Scientist: The target is an MmcQ/YjbR family DNA-binding protein from Pseudomonadota: MARPRPAPDFEPQRALAAALPGATEDIKWGADLVYSVGGKMFCVFLLEAGRAATCSFKVDDERFLELTGVPGVIPAPYLARAKWVQVGRVHGLAGADLDALVRSSHALVASRLTKKLQRDIGISTGETTRPCRPAAEPGPHGERTVKA

The starting antibody Fv, numbered sequentially along each chain, is: VH: DVQLQESGPSLVKPSQTLSLTCSVTGDSITSQPWSWIRKFPGNRLEYMGFVYDSGNAYYNPSLKSRISITRDTSKNQYYLDLNSVTTEDTATYYCANLDLNYWGQGTLVTVSA VL: DIVLTQSPATLSVTPGNSVSLSCRASQSIFNLLHWYQQKSHESPRLLIKYTNQLESGIPSRFSGSGSGTDFTLSINSVETEDFGMYFCQQNFDLLLTFGGGTKLEIK

Predicted structure:
């Protein structure tokens, strides 16, 4: 029996995002599955027919040009200034590398939370040495519209 | 099919608040973010901001102290309020979705003493 | 703000000829550049999204190209219904900006 199209290519990443410290889940803008830490988004899945069509997250400023050069990885519409990328179902990233990028997004976003909140969540309580622009909040819904 | 229609006064006096309504049909106001854009005499377009289904909004920083974008989900409408207008706020005002592929017809608002 | 500079400001053309309209961004916006047409008495109409993706229902005589900072809208064999204003627009960040427009008019 053929697997449904599109396959849930990002279910491992969704499960990872859901399990990261302090992660909260929300459905925003009608169909975006959003994971946040301390009220700030770190990973967004555009849902089509209940399945993730894209996976978007924040990356290190230094890696943005490298990652957007990978097939199937683009600057996230509306969020590219904040150094977010969007990964489509057909992409050139290994699953382990994608997992590492989701973890890195969580860490980048969490590092901008107050030190008290970081401690309450159980994340690094050390100093933040690299300020990260917060994920847009409110964030746009355009990822779904763009894919259409 | 999604349709948007602006309504409100065509003439506003300086220092007053410009208030416009966008009525949305063919889609729920909660299905996506909704925007206001204006076009000045001379064809310059300016993005003003958008509102989410949650009621939170994003505003163009140049307007942040004067602008409010809100919605009423029971009426399937969203609104623009622009305070303390001057003649430089004379423009055609458009409602649109965030991705700017659905637009209202536009409404000319003249600010004049 | 990301500034989009369109040139020329006005382009006069005889129907049947081909034209190219330029949009230059003040910084790289990758492919996050979109083109709109606005005819007299109408709202803006999306023609091309993401530099080169033709919107459904738009005639194939319209095409887009470019990347980074330099973008072009091309109209092959201009028709009388094509006269009007053309705007580029970016969504690299939440503050969406438009170019100043190019007026396409009959020669």
């Amino acid at each position: 029996m053929a697997r449904p199209r599109p396959a849930p290519d990002f279910e491992p990443q969704r499960a990872l995002a859901a399990a990261l410290p302090g992660a909260t889940e929300d459905i925003k803008w009608g169909a975006d599955l959003v994971y946040s830490v301390g009220g700030k988004m770190f990973c967004v899945f555009l849902l089509e027919a209940g399945r993730a069509a894209t996976c978007s997250f924040k990356v290190d400023d230094e890696r943005f040009l490298e990652l957007t050069g990978v097939p199937g990885v683009i600057p996230a519409p509306y969020l590219a200034r904040a150094k977010w990328v969007q990964v489509g179902r057909v992409h050139g990233l290994a699953g382990a590398d994608l997992d590492a990028l989701v973890r890195s997004s969580h860490a980048l976003v969490a590092s901008r939370l107050t030190k008290k909140l970081q401690r309450d969540i159980g994340i690094s309580t050390g100093e933040t040495t690299r300020p990260c622009r917060p994920a847009a909040e409110p964030g746009p819904h355009g990822e779904r519209t763009v894919k259409a | 099919d999604v349709q948007l229609q602006e309504s409100g006064p065509s003439l506003v006096k300086p220092s007053q608040t410009l208030s416009l309504t966008c009525s949305v049909t063919g889609d729920s106001i909660t299905s996506q973010p909704w925007s206001w854009i204006r076009k000045f005499p001379g064809n310059r377009l300016e993005y003003m901001g958008f509102v989410y289904d949650s009621g939170n909004a994003y505003y163009n920083p140049s307007l942040k102290s004067r602008i409010s974008i809100t919605r009423d989900t029971s009426k399937n409408q969203y609104y623009l309020d622009l305070n303390s207008v001057t003649t430089e706020d004379t423009a055609t005002y458009y409602c649109a979705n965030l991705d700017l592929n659905y637009w209202g017809q536009g409404t000319l608002v003249t600010v004049s003493a | 703000d990301i500034v989009l500079t369109q040139s020329p400001a006005t382009l006069s053309v005889t129907p049947g000829n081909s034209v190219s309209l330029s949009c230059r961004a003040s910084q790289s916006i990758f492919n996050l550049l979109h083109w709109y047409q606005q005819k007299s008495h109408e709202s803006p109409r999306l023609l091309i999204k993401y530099t080169n993706q033709l919107e459904s229902g738009i005639p194939s005589r319209f095409s887009g190209s470019g990347s980074g900072t330099d973008f072009t809208l091309s109209i092959n064999s201009v028709e009388t219904e094509d006269f009007g204003m053309y705007f580029c627009q970016q969504n690299f960040d939440l503050l969406l900006t438009f170019g100043g427009g190019t007026k396409l008019e009959i020669k």

Every structure and binding outcome here is computed rather than measured.

What does light-chain K49M do to complex formation?

Colleague: It is predicted to be strongly disfavoured. This framework lysine has no steady target contact, yet the mutant cannot be placed reliably. The contacts don't explain why.

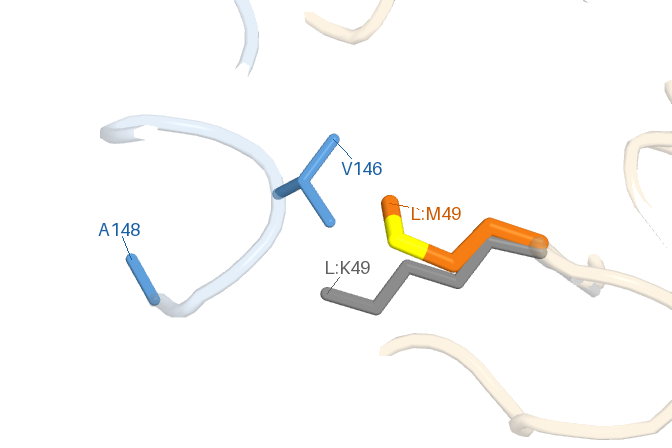
Light-chain K49M overlaid on the earlier pose near target V146 and A148, with old side chain gray, new orange and target blue. Throughout, dashed lines are the polar contacts of just the one model drawn; a bond that most other predictions lack is treated as absent in the text.

Scientist: Which binds more strongly, light-chain N91K or the best design so far?

Colleague: They look equivalent in the predictions, so we keep asparagine. The pose shifts, but both residues in CDR-L3 pack against target Y78 and make a backbone hydrogen bond with it, which needs no particular side chain.

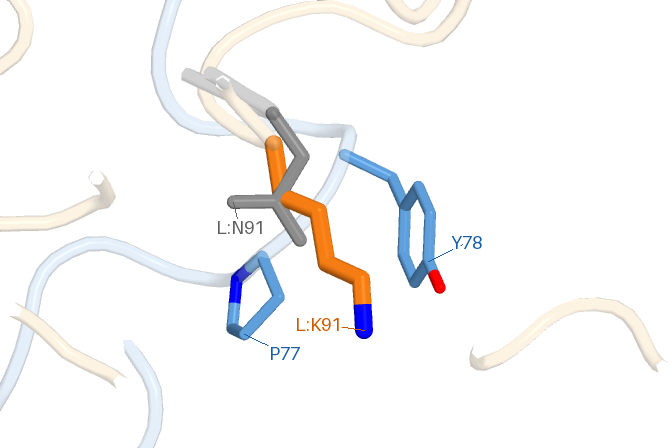
Light-chain N91K beside target P77 and Y78.

Scientist: Do heavy-chain D99K and light-chain N91S and L96P together improve, impair or maintain binding?

Colleague: They likely impair it severely, and no dependable pose emerges. All three original residues contact target Y78, with heavy-chain D99 in CDR-H3 hydrogen-bonding to both it and target T145. Disturbing several neighbours of one tyrosine may be too much, but no single substitution can be blamed.

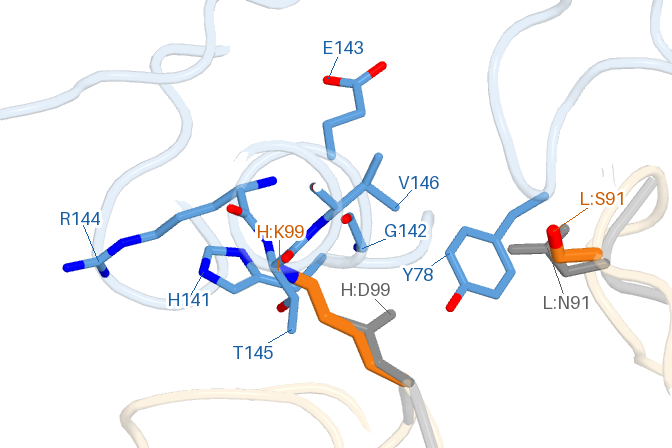
Heavy-chain D99K and light-chain N91S overlaid on the earlier pose near target Y78 and T145.

Scientist: Does combining heavy-chain S31F with light-chain K49Y and N91M gain affinity?

Colleague: No, predicted affinity falls sharply and the placement is uncertain. Heavy-chain S31 only grazes target W29 and G30, while light-chain N91 holds target Y78. Added bulk or lost polarity could matter, but the effects are inseparable here.

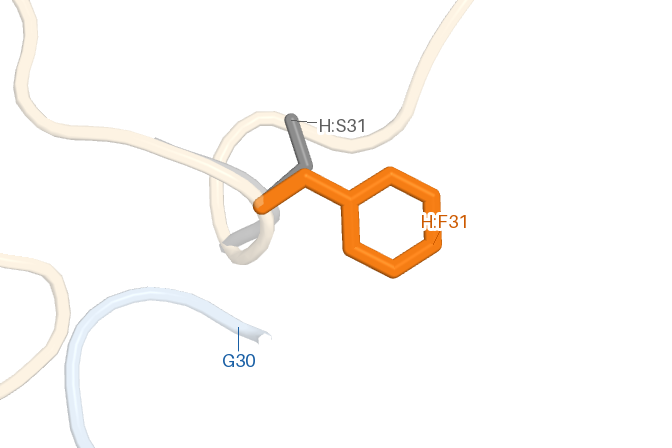
Heavy-chain S31F overlaid on the earlier pose near target G30.

Scientist: What would you anticipate from heavy-chain Q32N, Y52F and D99K?

Colleague: A steep predicted decline, without a trustworthy pose. Heavy-chain Q32 has no steady contact, while Y52 in CDR-H2 rests against target W29 and P140. The mutant removes that tyrosine's hydroxyl and again reverses the charge at heavy-chain 99, so the cause stays open.

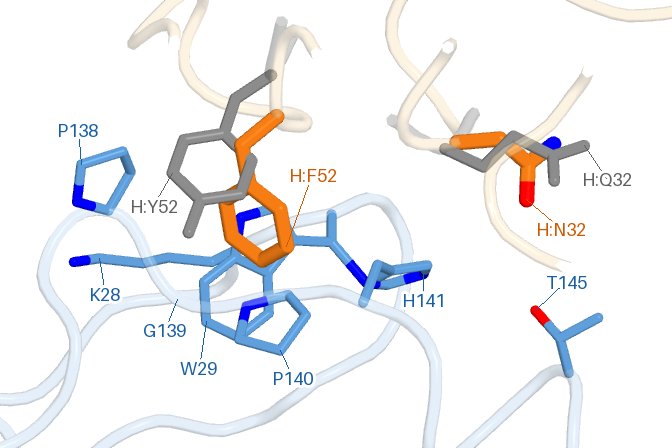
Heavy-chain Y52F and Q32N overlaid on the earlier pose near target W29 and P140.

Scientist: Does heavy-chain D99S with light-chain F30Y and K49W retain less affinity?

Colleague: Yes, far less is predicted, and the binding mode is unresolved. Light-chain F30 in CDR-L1 lies against target F64, L65 and P75, a nonpolar patch that might resist a hydroxyl. But the other substitutions could be responsible, especially as replacing light-chain K49 alone also fares badly.

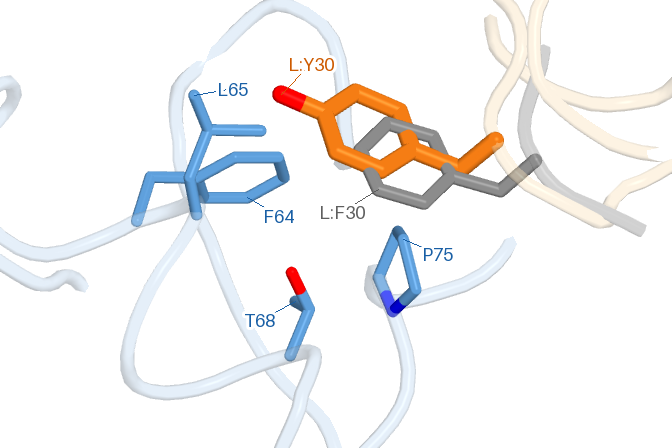
Light-chain F30Y beside target F64, L65 and P75.

Scientist: How does heavy-chain L98F affect complex formation?

Colleague: It is predicted to be heavily disfavoured. This CDR-H3 leucine nestles against target Y78, and the mutant finds no reliable pose. A larger, rigid ring probably fits that space poorly.

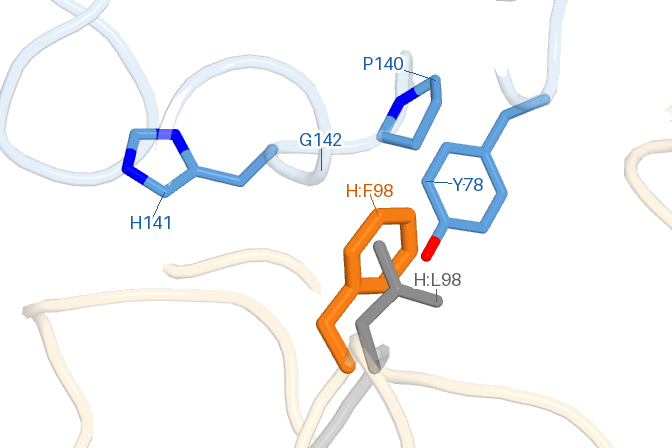
Heavy-chain L98F overlaid on the earlier pose near target Y78 and P140.

Scientist: How does light-chain L94P rank against the best design so far?

Colleague: It is predicted to bind more weakly, with an uncertain pose. Light-chain L94 makes a backbone hydrogen bond with target Y78. Proline lacks an amide hydrogen and restricts the backbone, either of which could upset that pairing.

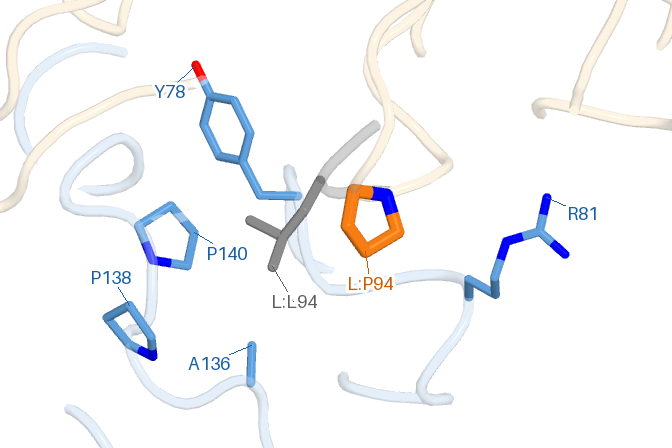
Light-chain L94P overlaid on the earlier pose near target Y78 and R81.

Scientist: What is your estimate for heavy-chain D99F?

Colleague: It likely improves binding, and becomes the best design so far. The aspartate's hydrogen bonds to target Y78 and T145 give way to ring packing against target P140. The pose shifts, costing light-chain F30 its contact with target L65, and light-chain F92 its backbone bond to target R81. Perhaps those aspartate bonds never repaid the cost of taking a charge out of water.

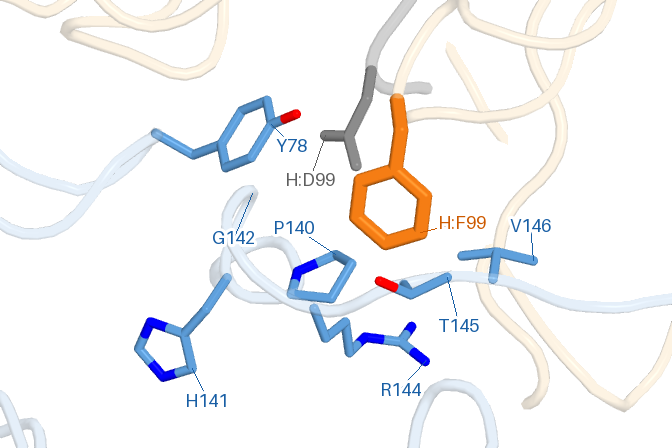
Heavy-chain D99F near target Y78, P140 and T145.

Scientist: Is heavy-chain S31N a gain-of-affinity substitution?

Colleague: No, predicted affinity is about unchanged, so serine stays. Its backbone bond from CDR-H1 to target G30 is replaced by a glancing contact with target W29. Heavy-chain D53 loses its bond to the target W29 backbone, while light-chain F92 gains packing against target P75, which may compensate.

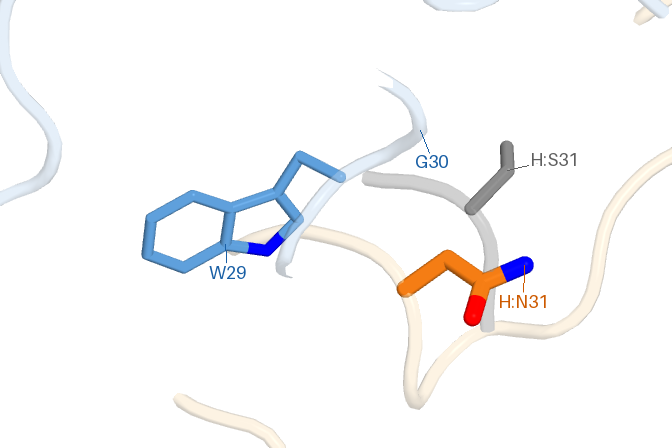
Heavy-chain S31N beside target W29 and G30.

Scientist: And if you tried light-chain N91M alone?

Colleague: I'd expect a large decline. Asparagine packs and pairs backbones with target Y78, whereas the mutant has no credible pose. Lysine is tolerated in the starting design, so length alone seems an unlikely cause; the position may prefer a polar end.

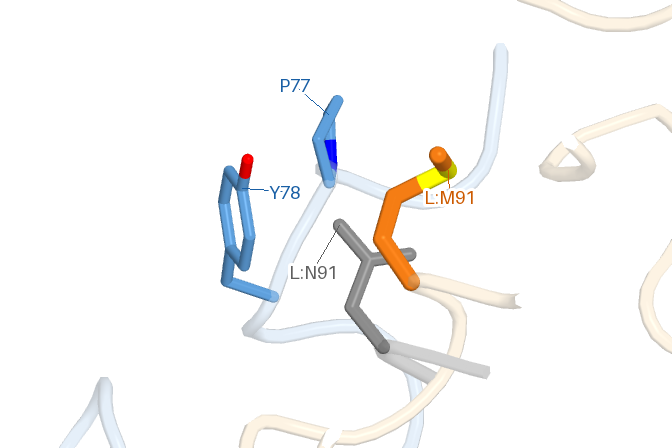
Light-chain N91M beside target P77 and Y78.

Scientist: Does light-chain N31P retain less affinity than the best design so far?

Colleague: No, it is predicted to hold much more, and we carry it forward. The CDR-L1 asparagine has no steady contact, but proline packs against target I74. As the pose shifts, light-chain L32 takes over from F30 in contacting target P75. Proline's nonpolar ring plausibly suits this hydrophobic strand, and may also stiffen the loop.

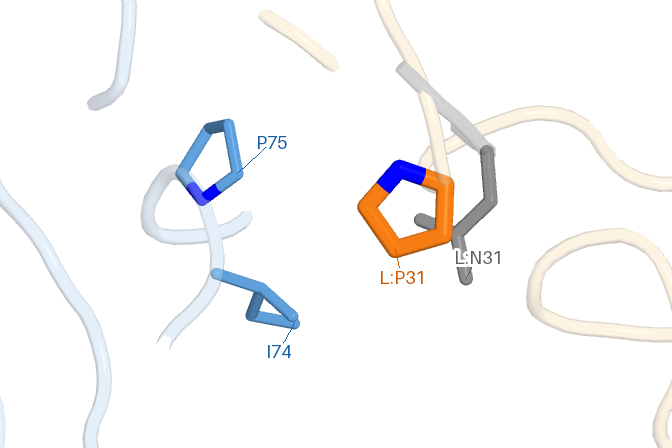
Light-chain N31P beside target I74 and P75.

Scientist: What happens to complex formation with heavy-chain P33Y and L98V plus light-chain P31E?

Colleague: It is predicted to be greatly disfavoured, with no convincing placement. The original residues pack against target W29, Y78 and I74, respectively. Enlarging the first, shortening the second and charging the third could each spoil a nonpolar fit.

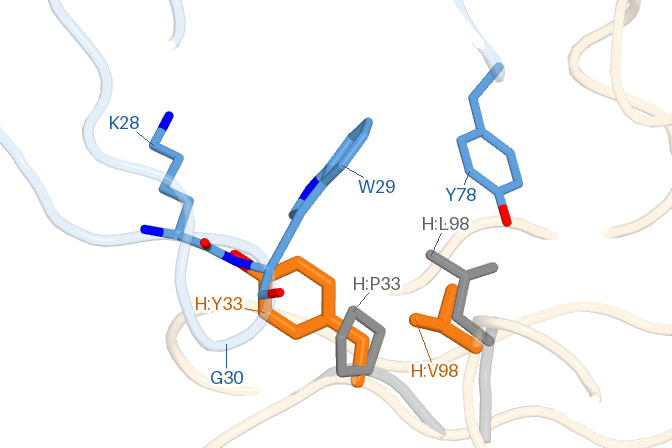
Heavy-chain P33Y and L98V overlaid on the earlier pose near target W29 and Y78.

Scientist: How do heavy-chain S31N, S54K and F99G together rank against the best design so far?

Colleague: The mutant appears stronger in the predictions, so all three stay. Heavy-chain 31 trades its backbone bond to target G30 for light contact with target W29 and G30, and heavy-chain 54 has no steady contact either way. Heavy-chain F99, by now packed against target Y78, becomes a glycine that just brushes it. These contacts don't explain the gain or single out a substitution, but the ring is evidently dispensable here.

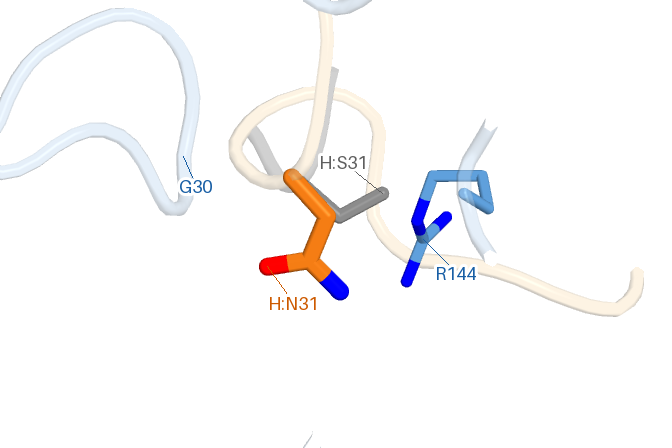
Heavy-chain S31N near target G30 and R144, with the old binder overlaid on the new pose.

Scientist: Does heavy-chain D53Y improve, impair or maintain binding?

Colleague: It likely impairs it badly. The CDR-H2 aspartate packs against target K28 and hydrogen-bonds to the target W29 backbone. Tyrosine packs against both and against target D26, to which it hydrogen-bonds. But the backbone bond goes, the pose shifts, and light-chain F92 stops packing against target R81. A small acid beside a lysine seems worth more than the extra packing.

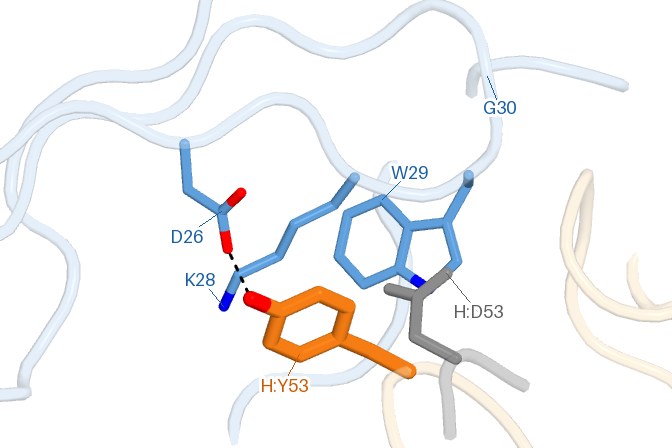
Heavy-chain D53Y beside target D26, K28 and W29.

Scientist: Which design is best overall?

Colleague: The one with heavy-chain S31N, S54K and D99G and light-chain N31P, predicted to bind far better than the start through a confidently modelled interface: VH: DVQLQESGPSLVKPSQTLSLTCSVTGDSITNQPWSWIRKFPGNRLEYMGFVYDKGNAYYNPSLKSRISITRDTSKNQYYLDLNSVTTEDTATYYCANLGLNYWGQGTLVTVSA VL: DIVLTQSPATLSVTPGNSVSLSCRASQSIFPLLHWYQQKSHESPRLLIKYTNQLESGIPSRFSGSGSGTDFTLSINSVETEDFGMYFCQQNFDLLLTFGGGTKLEIK

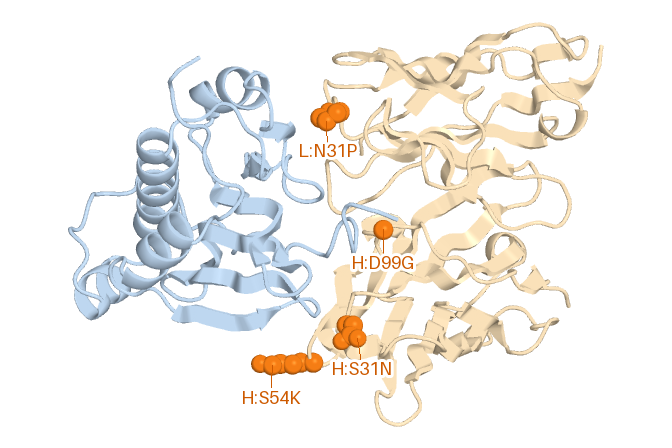
The final complex, with target pale blue, binder pale orange and side chains differing from the start as orange spheres.

Scientist: What does this target want from a binder?

Colleague: The predictions favour surrounding target Y78 with leucines at heavy-chain 98 and light-chain 96, plus backbone hydrogen bonds from light-chain L94 and a polar residue at light-chain 91. They favour nonpolar packing along target I74, P75 and P77, from light-chain P31, L32 and Y50. Light-chain F92 covers target F64, P75, A80 and R81, while light-chain D93 supplies an acid for a salt bridge to R81. Target W29 rests against heavy-chain P33 and Y52, with a small acid at heavy-chain 53 beside target K28. Heavy-chain 99 appears not to need its charge.

They argue against aromatic bulk at heavy-chain 53 or 98, methionine at light-chain 91, proline at light-chain 94, and replacing light-chain K49, despite its lack of steady contact.